# Side-chain swaps in a minibinder against an Oceanobacillus GGDEF domain-containing protein

A helix-borne phenylalanine marks the binding site on this GGDEF domain-containing protein from Oceanobacillus, with leucines to one side and charged residues to the other. The binder has 68 residues, forming two helices joined by a loop.

Target sequence: MTGVNNRIAFLRSLKNIEGTLDKKYILAIVDIDNFKKINDTWGHYSGDECIVQFSRVLKENSEKYTPYRYGGDEFCLIFQDIDLEEAEEICGRIQEQLNKVDIKKLPDLNLTTSIGMAVYIDEMEVSEWFGCADRALYQAKEVRNAIRVY

Starting binder sequence: GPEALARIERETRLAFRVLGLEKSIEVAVSAQERGPDQDPNAPSPEEVVDEFEVARRRALREAIALFQ

This is the structural model for those sequences.
Amino acid sequence: MTGVNNRIAFLRSLKNIEGTLDKKYILAIVDIDNFKKINDTWGHYSGDECIVQFSRVLKENSEKYTPYRYGGDEFCLIFQDIDLEEAEEICGRIQEQLNKVDIKKLPDLNLTTSIGMAVYIDEMEVSEWFGCADRALYQAKEVRNAIRVY
Amino acid sequence: GPEALARIERETRLAFRVLGLEKSIEVAVSAQERGPDQDPNAPSPEEVVDEFEVARRRALREAIALFQ
Repeated sequence: MTGVNNRIAFLRSLKNIEGTLDKKYILAIVDIDNFKKINDTWGHYSGDECIVQFSRVLKENSEKYTPYRYGGDEFCLIFQDIDLEEAEEICGRIQEQLNKVDIKKLPDLNLTTSIGMAVYIDEMEVSEWFGCADRALYQAKEVRNAIRVY
Repeated sequence: GPEALARIERETRLAFRVLGLEKSIEVAVSAQERGPDQDPNAPSPEEVVDEFEVARRRALREAIALFQ
């Protein structure tokens, strides 16, 4: 319905990437800022609406890189054969478009995202790659509405 | 000190995420290799991964509590 792939599809994509030598991959982990607070303040129905709008923005602005929903408020993008600057520009546009979302029931909500990114290095285990991106995501979350690269 | 505890908590959280991911990949790949002729009473790979994530979050909360 949201046009994003599920967690199982993401996990399988990671496995297919592991050990490849002739392609460039960049992982972005994208997390909705303050999602627990949104649910606690306005209820889970409002949180679900945030997920719907976030998914739409992500799909519309990720070009050919169909996003994956990894968890409740956590999404992933896998970029292929583009450089880091290009991947960062796509992620930045996603953040800009998300800032424009107006959720009618939540007029004071400024919906933002934190993004952690990591370049896949040949022979790296995909769990290590994910860990690098997650570490960058943690750094982004210290500021919020930010992109950090490992 | 409080900064050292925060660092330990962050590293513990990361380690649990990485281990959880590794297990979840094994589940997703194993189901794909077996195909659609699996035991119809067995849980789907999505259900298995979801149950694992619940257990992981519980274990993380318990591990973090030990540092307090």

All structures and binding outcomes here are computed, not measured. Each mutant is made from the baseline, the best design so far, and its swaps carry forward only if it becomes the new baseline. Swaps always refer to the binder, and target residues are identified as such.

## p.Asn41Gln

Consider p.Asn41Gln, which is predicted to worsen binding. Neither amide at this loop position keeps a steady target contact. Elsewhere, Leu21 loses contact with target Leu11, while Gln32 gains a hydrogen bond to target Arg12 and Glu53 meets target Arg7. These mixed changes offer no clear explanation.

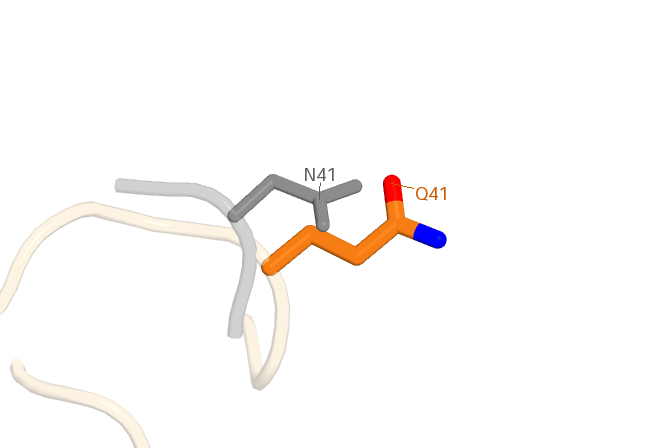
Close-up of p.Asn41Gln, with the old binder overlaid on the new pose, the old side chain gray and the new one orange; target residues, blue in close-ups, are too distant to appear. Throughout, dashed lines are the polar contacts of just the one model drawn; a bond that most other predictions lack is treated as absent in the text.

## p.Leu21Trp, p.Val49Gln and p.Glu53Thr

The mutant evaluated combines p.Leu21Trp, p.Val49Gln and p.Glu53Thr, and is modelled as a far looser binder than the baseline. No reliable complex emerges. Leu21, in the first helix, had nestled among target Leu11, Leu14, Tyr70, Ser127 and Phe130, where tryptophan may be too bulky. Glutamine also adds polarity where Val49 met target Arg7 and Ile8.

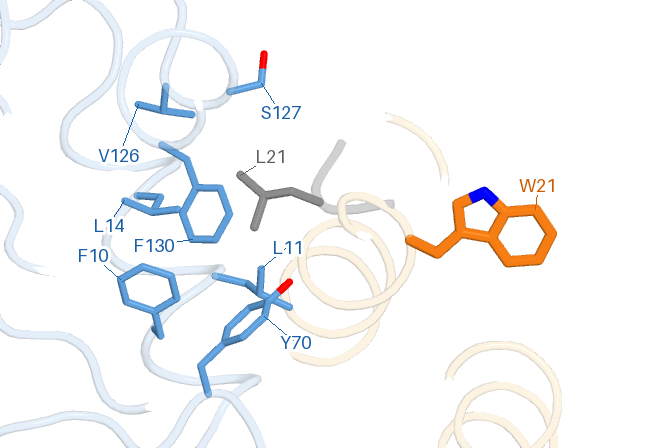
The p.Leu21Trp swap overlaid on the earlier pose, among target Leu11, Leu14, Tyr70 and Phe130.

## p.Leu14Tyr, p.Ile25Tyr and p.Pro45Gly

The expectation is that p.Leu14Tyr, p.Ile25Tyr and p.Pro45Gly greatly weaken binding. The mutant cannot be placed with confidence. Tyrosines may crowd the spots where binder Leu14 met target Gly131, Asp134 and Arg135, and Ile25 met target Leu11, Leu14 and Lys15. Glycine may slacken the loop beside target Ile8.

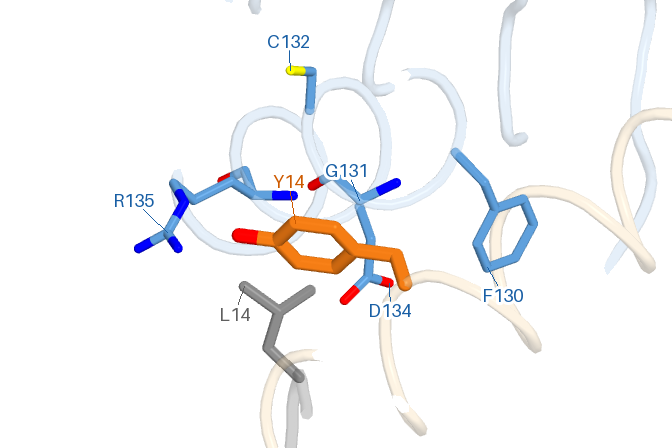
The p.Leu14Tyr swap overlaid on the earlier pose, beside target Gly131, Asp134 and Arg135.

## p.Leu14Asn

The p.Leu14Asn mutant's predicted affinity rises above the baseline. Where leucine merely rested against a polar patch, asparagine hydrogen-bonds to target Asp134 and the backbone of target Gly131, while still touching target Arg135. Neighbouring Arg13 gains a salt bridge to target Asp134. A compact amide, able to donate and accept hydrogen bonds, apparently suits this patch. This mutant becomes the baseline.

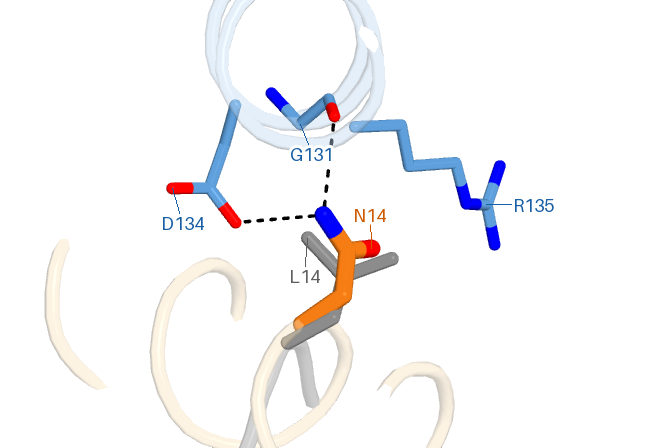
The p.Leu14Asn swap with target Gly131, Asp134 and Arg135.

## p.Glu11Asp, p.Arg13His and p.Asn14Glu

With p.Glu11Asp, p.Arg13His and p.Asn14Glu, the binder's modelled hold loosens sharply. Its placement becomes uncertain. The shorter side chains may break the salt bridges from Glu11 to target Arg135 and from Arg13 to target Asp134, and Glu14 could repel that same aspartate.

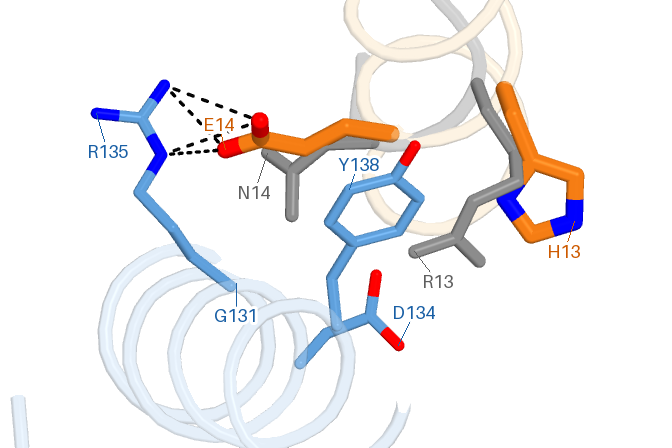
The p.Asn14Glu and p.Arg13His swaps with target Gly131, Asp134, Arg135 and Tyr138.

## p.Arg10Val, p.Val49Ile and p.Glu53Ala

Carrying p.Arg10Val, p.Val49Ile and p.Glu53Ala, the binder forms a much weaker predicted interaction than the baseline. Previously, Arg10 leaned on target Tyr138, Val49 met target Arg7, and Glu53 grazed target Arg7 and Tyr70. Valine may lack arginine's reach, but without a dependable structure the cause stays open.

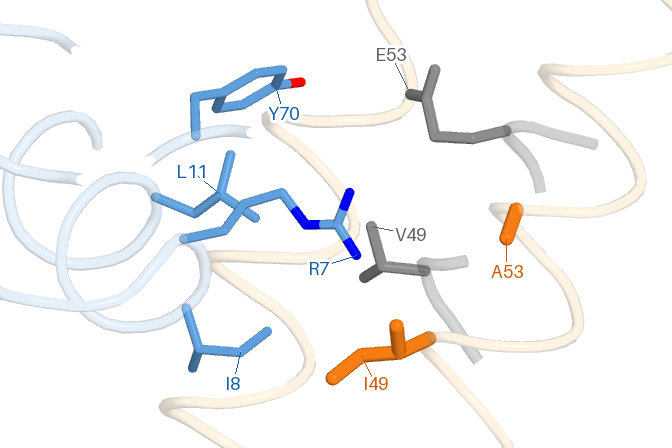
The p.Val49Ile and p.Glu53Ala swaps overlaid on the earlier pose, near target Arg7, Ile8, Leu11 and Tyr70.

## p.Arg13Thr, p.Ala31Arg and p.Val49Ala

Consider p.Arg13Thr, p.Ala31Arg and p.Val49Ala, which together greatly worsen computed binding. Thr13 forfeits the salt bridge to target Asp134, Ala49 scarcely reaches target Arg7, and Arg31 finds no lasting partner. Asp50 also loses its salt bridge to target Arg7, and Ala28 its contacts with target Ile8 and Arg12. The lost charge pairs plausibly contribute.

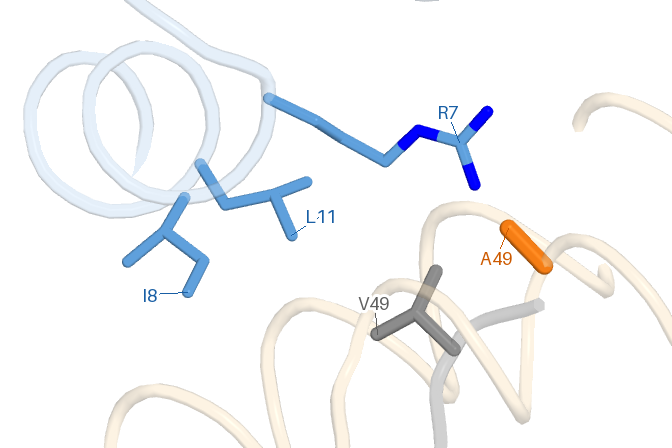
The p.Val49Ala swap with target Arg7, Ile8 and Leu11.

## p.Asn14Pro, p.Glu22Arg and p.Gln32Glu

Under evaluation are p.Asn14Pro, p.Glu22Arg and p.Gln32Glu, and the result is predicted to bind far more loosely than the baseline. Arg22 and Glu32 form salt bridges with target Glu125 and Arg12, respectively. However, Pro14 lacks asparagine's hydrogen bonds, and Glu11 loses its bridge to target Arg135. Proline may distort the first helix enough to outweigh the new pairings.

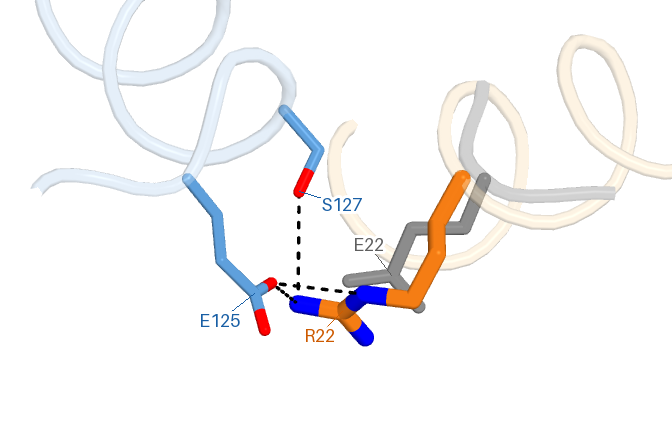
The p.Glu22Arg swap with target Glu125 and Ser127.

## p.Glu22His, p.Gln32Asn and p.Pro45Lys

The prediction is that p.Glu22His, p.Gln32Asn and p.Pro45Lys weaken binding severely. No trustworthy arrangement results. Glu22 had hydrogen-bonded to target Ser127, Gln32 lay against target Arg12, and Pro45 against target Ile8. A flexible, positive lysine may fit poorly near target Arg7, although its effect is not isolated.

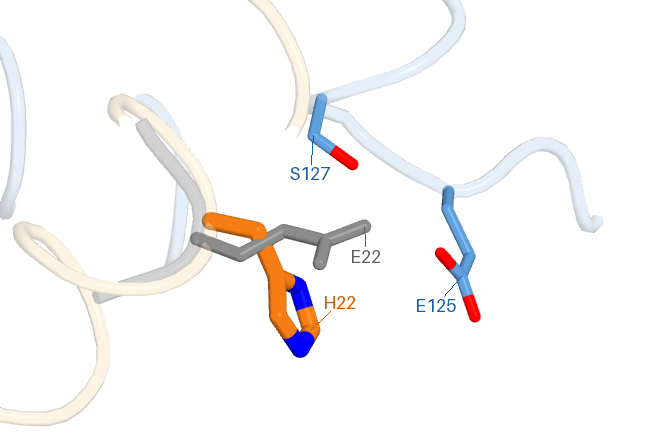
The p.Glu22His swap with target Glu125 and Ser127.

## p.Glu9Lys, p.Ser24Ala and p.Asn41Val

For p.Glu9Lys, p.Ser24Ala and p.Asn41Val, expected affinity sinks far below the baseline. The binding mode is unresolved. Of the replaced residues, only Ser24 had a steady partner, target Leu11, so the contacts do not explain so large a loss.

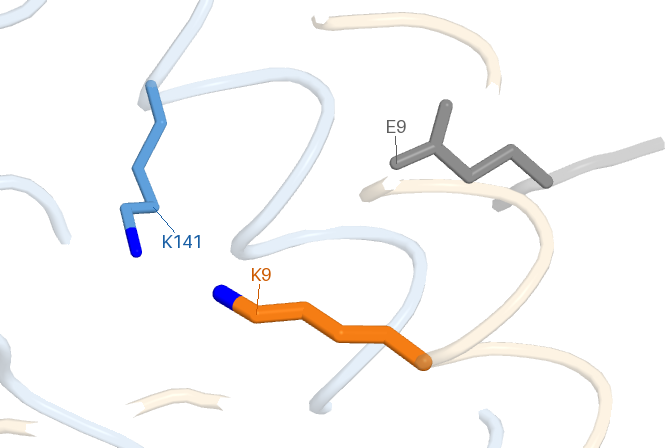
The p.Glu9Lys swap overlaid on the earlier pose, near target Lys141.

## p.Asn14Ser, p.Arg17Ile and p.Asp50Met

With p.Asn14Ser, p.Arg17Ile and p.Asp50Met, the computed hold on the target loosens greatly. No convincing complex forms. Arg17 had lain against target Phe130 and paired with target Glu74 and Asp134, while Asp50 paired with target Arg7. Nonpolar replacements cannot make these salt bridges, and serine may be too short to reproduce the hydrogen bonds of Asn14.

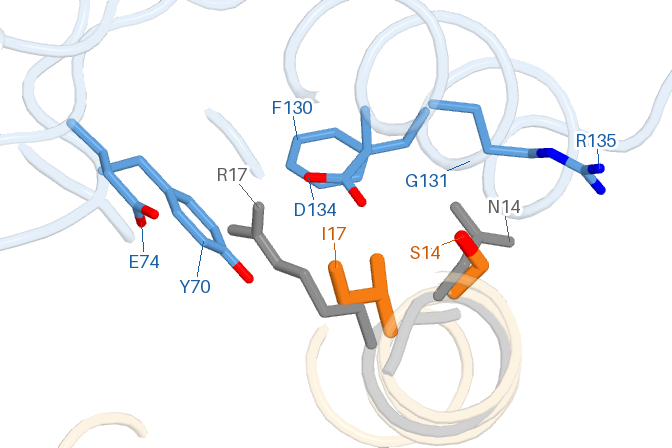
The p.Arg17Ile and p.Asn14Ser swaps with target Glu74, Phe130, Gly131 and Asp134.

## p.Gly20Tyr, p.Glu22Arg and p.Asn41Gln

Carrying p.Gly20Tyr, p.Glu22Arg and p.Asn41Gln, the binder forms a stronger predicted interaction than the baseline. Arg22 turns a like-charge encounter with target Glu125 into a salt bridge and keeps the hydrogen bond to target Ser127. Tyr20 and Gln41 make no steady contact, though replacing glycine may stabilize the helix. Arg22 and Gln41 each appeared in a poorer mutant earlier, so context seems to matter and no single swap earns the credit. All three enter the baseline.

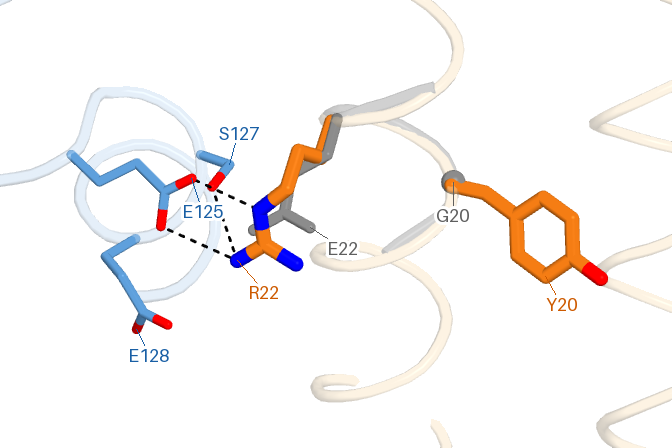
The p.Glu22Arg and p.Gly20Tyr swaps with target Glu125, Ser127 and Glu128.

## p.Arg13Phe, p.Leu21Ile and p.Ala28Asn

Consider p.Arg13Phe, p.Leu21Ile and p.Ala28Asn, which are expected to worsen binding greatly. Ile21 retains leucine's partners, but Phe13 gives up arginine's contacts with target Asp134 and Tyr138. Asn28 only brushes target Ile8 and Leu11, where alanine sat closely, and the backbone hydrogen bond to target Arg12 disappears. Positions 13 and 28 therefore seem the likelier causes.

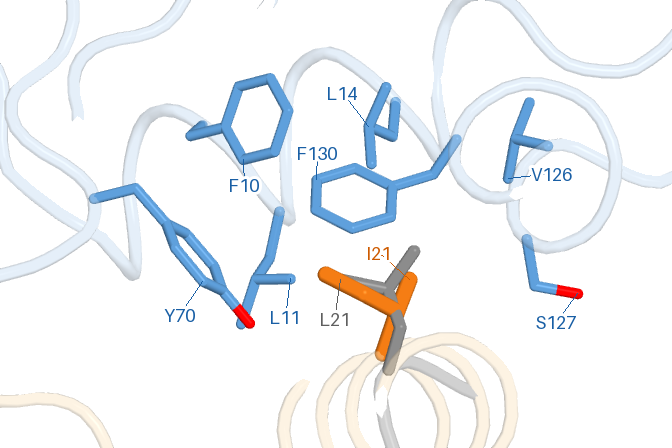
The p.Leu21Ile swap among target Leu11, Tyr70, Ser127 and Phe130.

## p.Asp39Glu

It is p.Asp39Glu that is evaluated here, and the mutant is modelled as a much looser binder than the baseline. Neither acid at this loop position engages the target steadily. Ala28 loses its contacts with target Ile8 and Arg12, while Pro40 reaches target Ile8 and Ser24 bonds to target Arg7. The longer side chain may reshape the loop, but the size of the loss is unexplained.

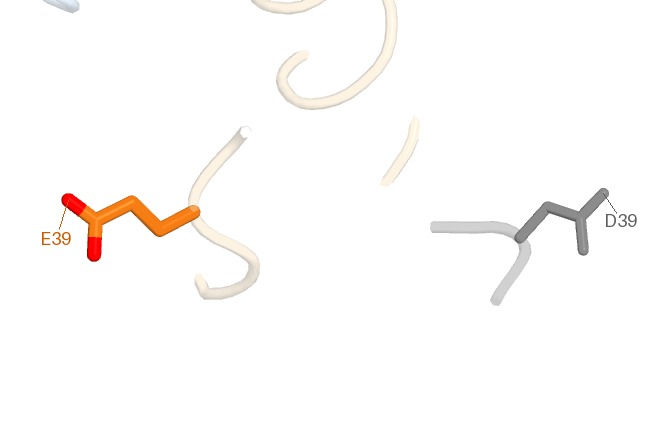
The p.Asp39Glu swap, with the old binder overlaid on the new pose and no target residue in range.

## p.Asn14Met, p.Arg22Met and p.Glu53Gln

The expectation is that p.Asn14Met, p.Arg22Met and p.Glu53Gln sharply weaken binding. The mutant has no well-defined placement. Methionine can reproduce neither the hydrogen bonds of Asn14 to target Gly131, Asp134 and Arg135 nor the salt bridge of Arg22 to target Glu125, which plausibly explains the decline. Glu53 had only marginal contact.

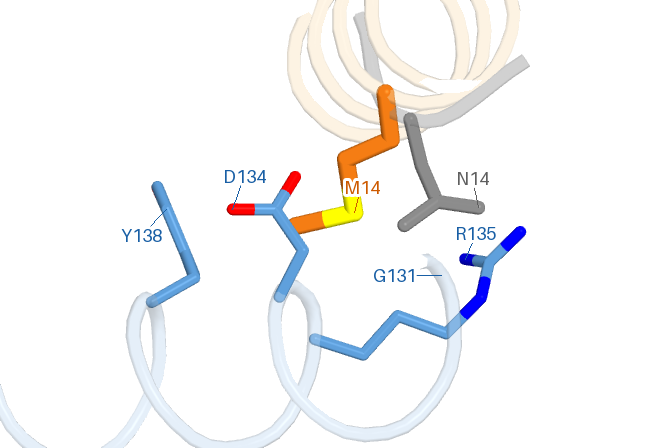
The p.Asn14Met swap with target Gly131, Asp134, Arg135 and Tyr138.

## p.Leu21Met, p.Ala28Asn and p.Glu53Tyr

For p.Leu21Met, p.Ala28Asn and p.Glu53Tyr, predicted affinity falls far below the baseline. Met21 keeps leucine's partners and adds target Phe10 and Leu14. Yet Asn28 again only skims target Ile8 and Leu11, Tyr53 finds no stable partner, and Val49 loses target Arg7 and Leu11. Wider contact at position 21 apparently cannot offset poorer seating elsewhere.

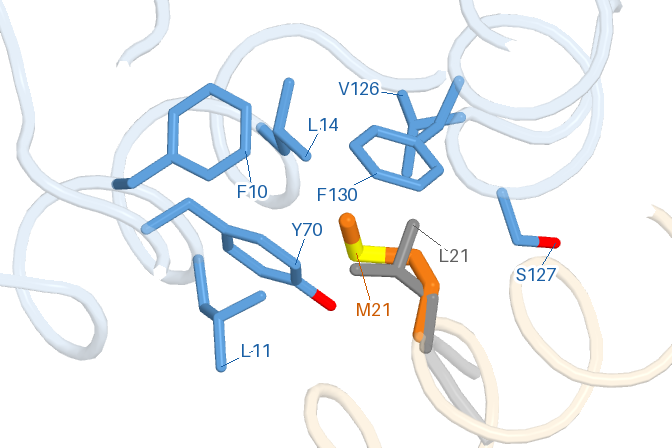
The p.Leu21Met swap among target Phe10, Leu11, Leu14, Tyr70 and Phe130.

## p.Ala42Gly

With p.Ala42Gly, the binder's modelled hold is essentially unchanged. This loop position has no steady partner before or after. Gains elsewhere, including a Tyr20 hydrogen bond to target Arg7, may balance losses such as the Ala28 contact with target Ile8. The baseline keeps alanine.

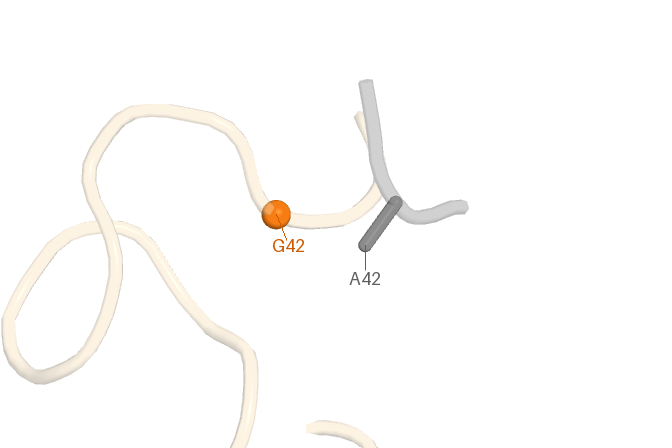
The p.Ala42Gly swap, with the old binder overlaid on the new pose and no target residue near enough to draw.

## p.Ile8Arg, p.Pro36Ile and p.Ser44Glu

Carrying p.Ile8Arg, p.Pro36Ile and p.Ser44Glu, the binder forms a stronger computed interaction than the baseline. Where loop residue Ser44 had no steady partner, Glu44 lies against target Arg7 and Ile8 and forms a salt bridge with that arginine. The binder shifts, adding hydrogen bonds from Tyr20 to target Arg7 and between the backbones of Pro40 and target Asn6, while Arg22 no longer rests on target Glu125.

The new charge pair is an appealing explanation, but binder Arg8 and Ile36, though without lasting contacts, could influence the fold. All three swaps enter the baseline.

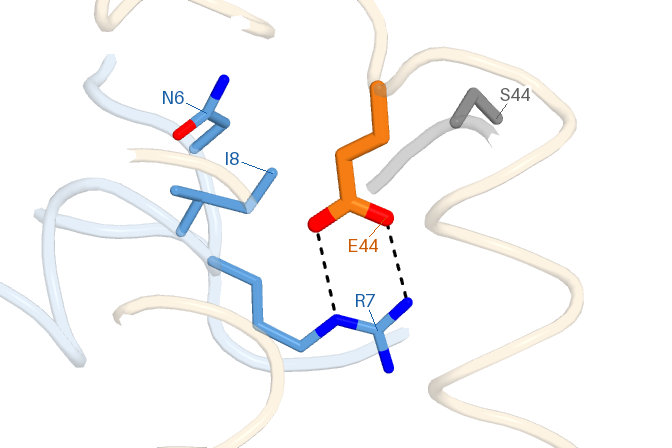
The p.Ser44Glu swap, with the old binder overlaid on the new pose, beside target Asn6, Arg7 and Ile8.

## p.Arg10Glu, p.Val29Leu and p.Phe52Gln

Consider p.Arg10Glu, p.Val29Leu and p.Phe52Gln, which greatly worsen predicted binding. Glu10 still touches target Tyr138, and Leu29 meets target Lys15 more fully than valine did. In the second helix, however, Gln52 abandons phenylalanine's contacts with target Arg7, Ile8 and Leu11. The binder moves, and Tyr20 loses its bond to target Arg7. Removing the aromatic ring from this largely nonpolar patch is a likely, though not isolated, cause.

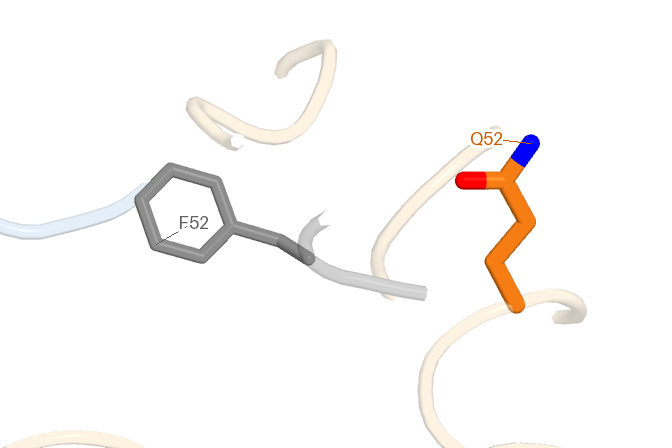
The p.Phe52Gln swap, with the old binder overlaid on the new pose and no target residue close enough to show.

## The final design and what the target favors

The best design carries p.Ile8Arg, p.Leu14Asn, p.Gly20Tyr, p.Glu22Arg, p.Pro36Ile, p.Asn41Gln and p.Ser44Glu. It is predicted to bind far better than the starting binder, with a confidently modelled interface.

Final binder sequence: GPEALARRERETRNAFRVLYLRKSIEVAVSAQERGIDQDPQAPEPEEVVDEFEVARRRALREAIALFQ

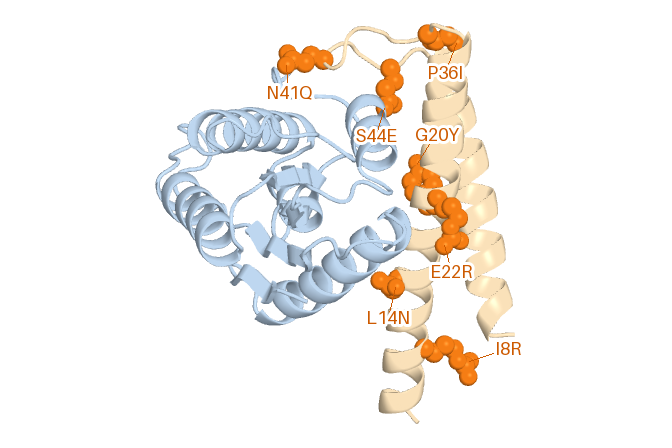
The whole final complex, with the target pale blue, the binder pale orange and side chains that differ from the start as orange spheres.

The predictions favor a first helix with a nonpolar centre. Leu21 sits among target Leu11, Leu14, Tyr70 and Phe130, while Ile25 and the small Ala28 cover target Leu11. Alongside, they favor polar complementarity: Arg13 and Arg17 pair with target Asp134, Arg17 also with target Glu74, and Glu11 with target Arg135. Position 14 is best served by a compact, neutral hydrogen-bonding residue, and its asparagine is the only improvement traced to a single swap. Arg22 removes a like charge near target Glu125, although its final contact is a hydrogen bond to target Ser127.

Around target Arg7 and Ile8, the favored design offers an acid at 44, a hydrogen-bonding tyrosine at 20, and nonpolar Val48 and Phe52. The loop adds hydrogen bonds to target Asn5 and Asn6 through Asp37, Pro40, Gln41 and Ala42.

The predictions disfavor removing the arginines at 13 and 17, placing proline, an acid or a bulky residue at 14, crowding 21 or 25 with aromatic rings, and putting amides at 28 or 52. These cautions are inferred from combined swaps. The loop also calls for care, since merely lengthening Asp39 to glutamate sharply weakens predicted binding.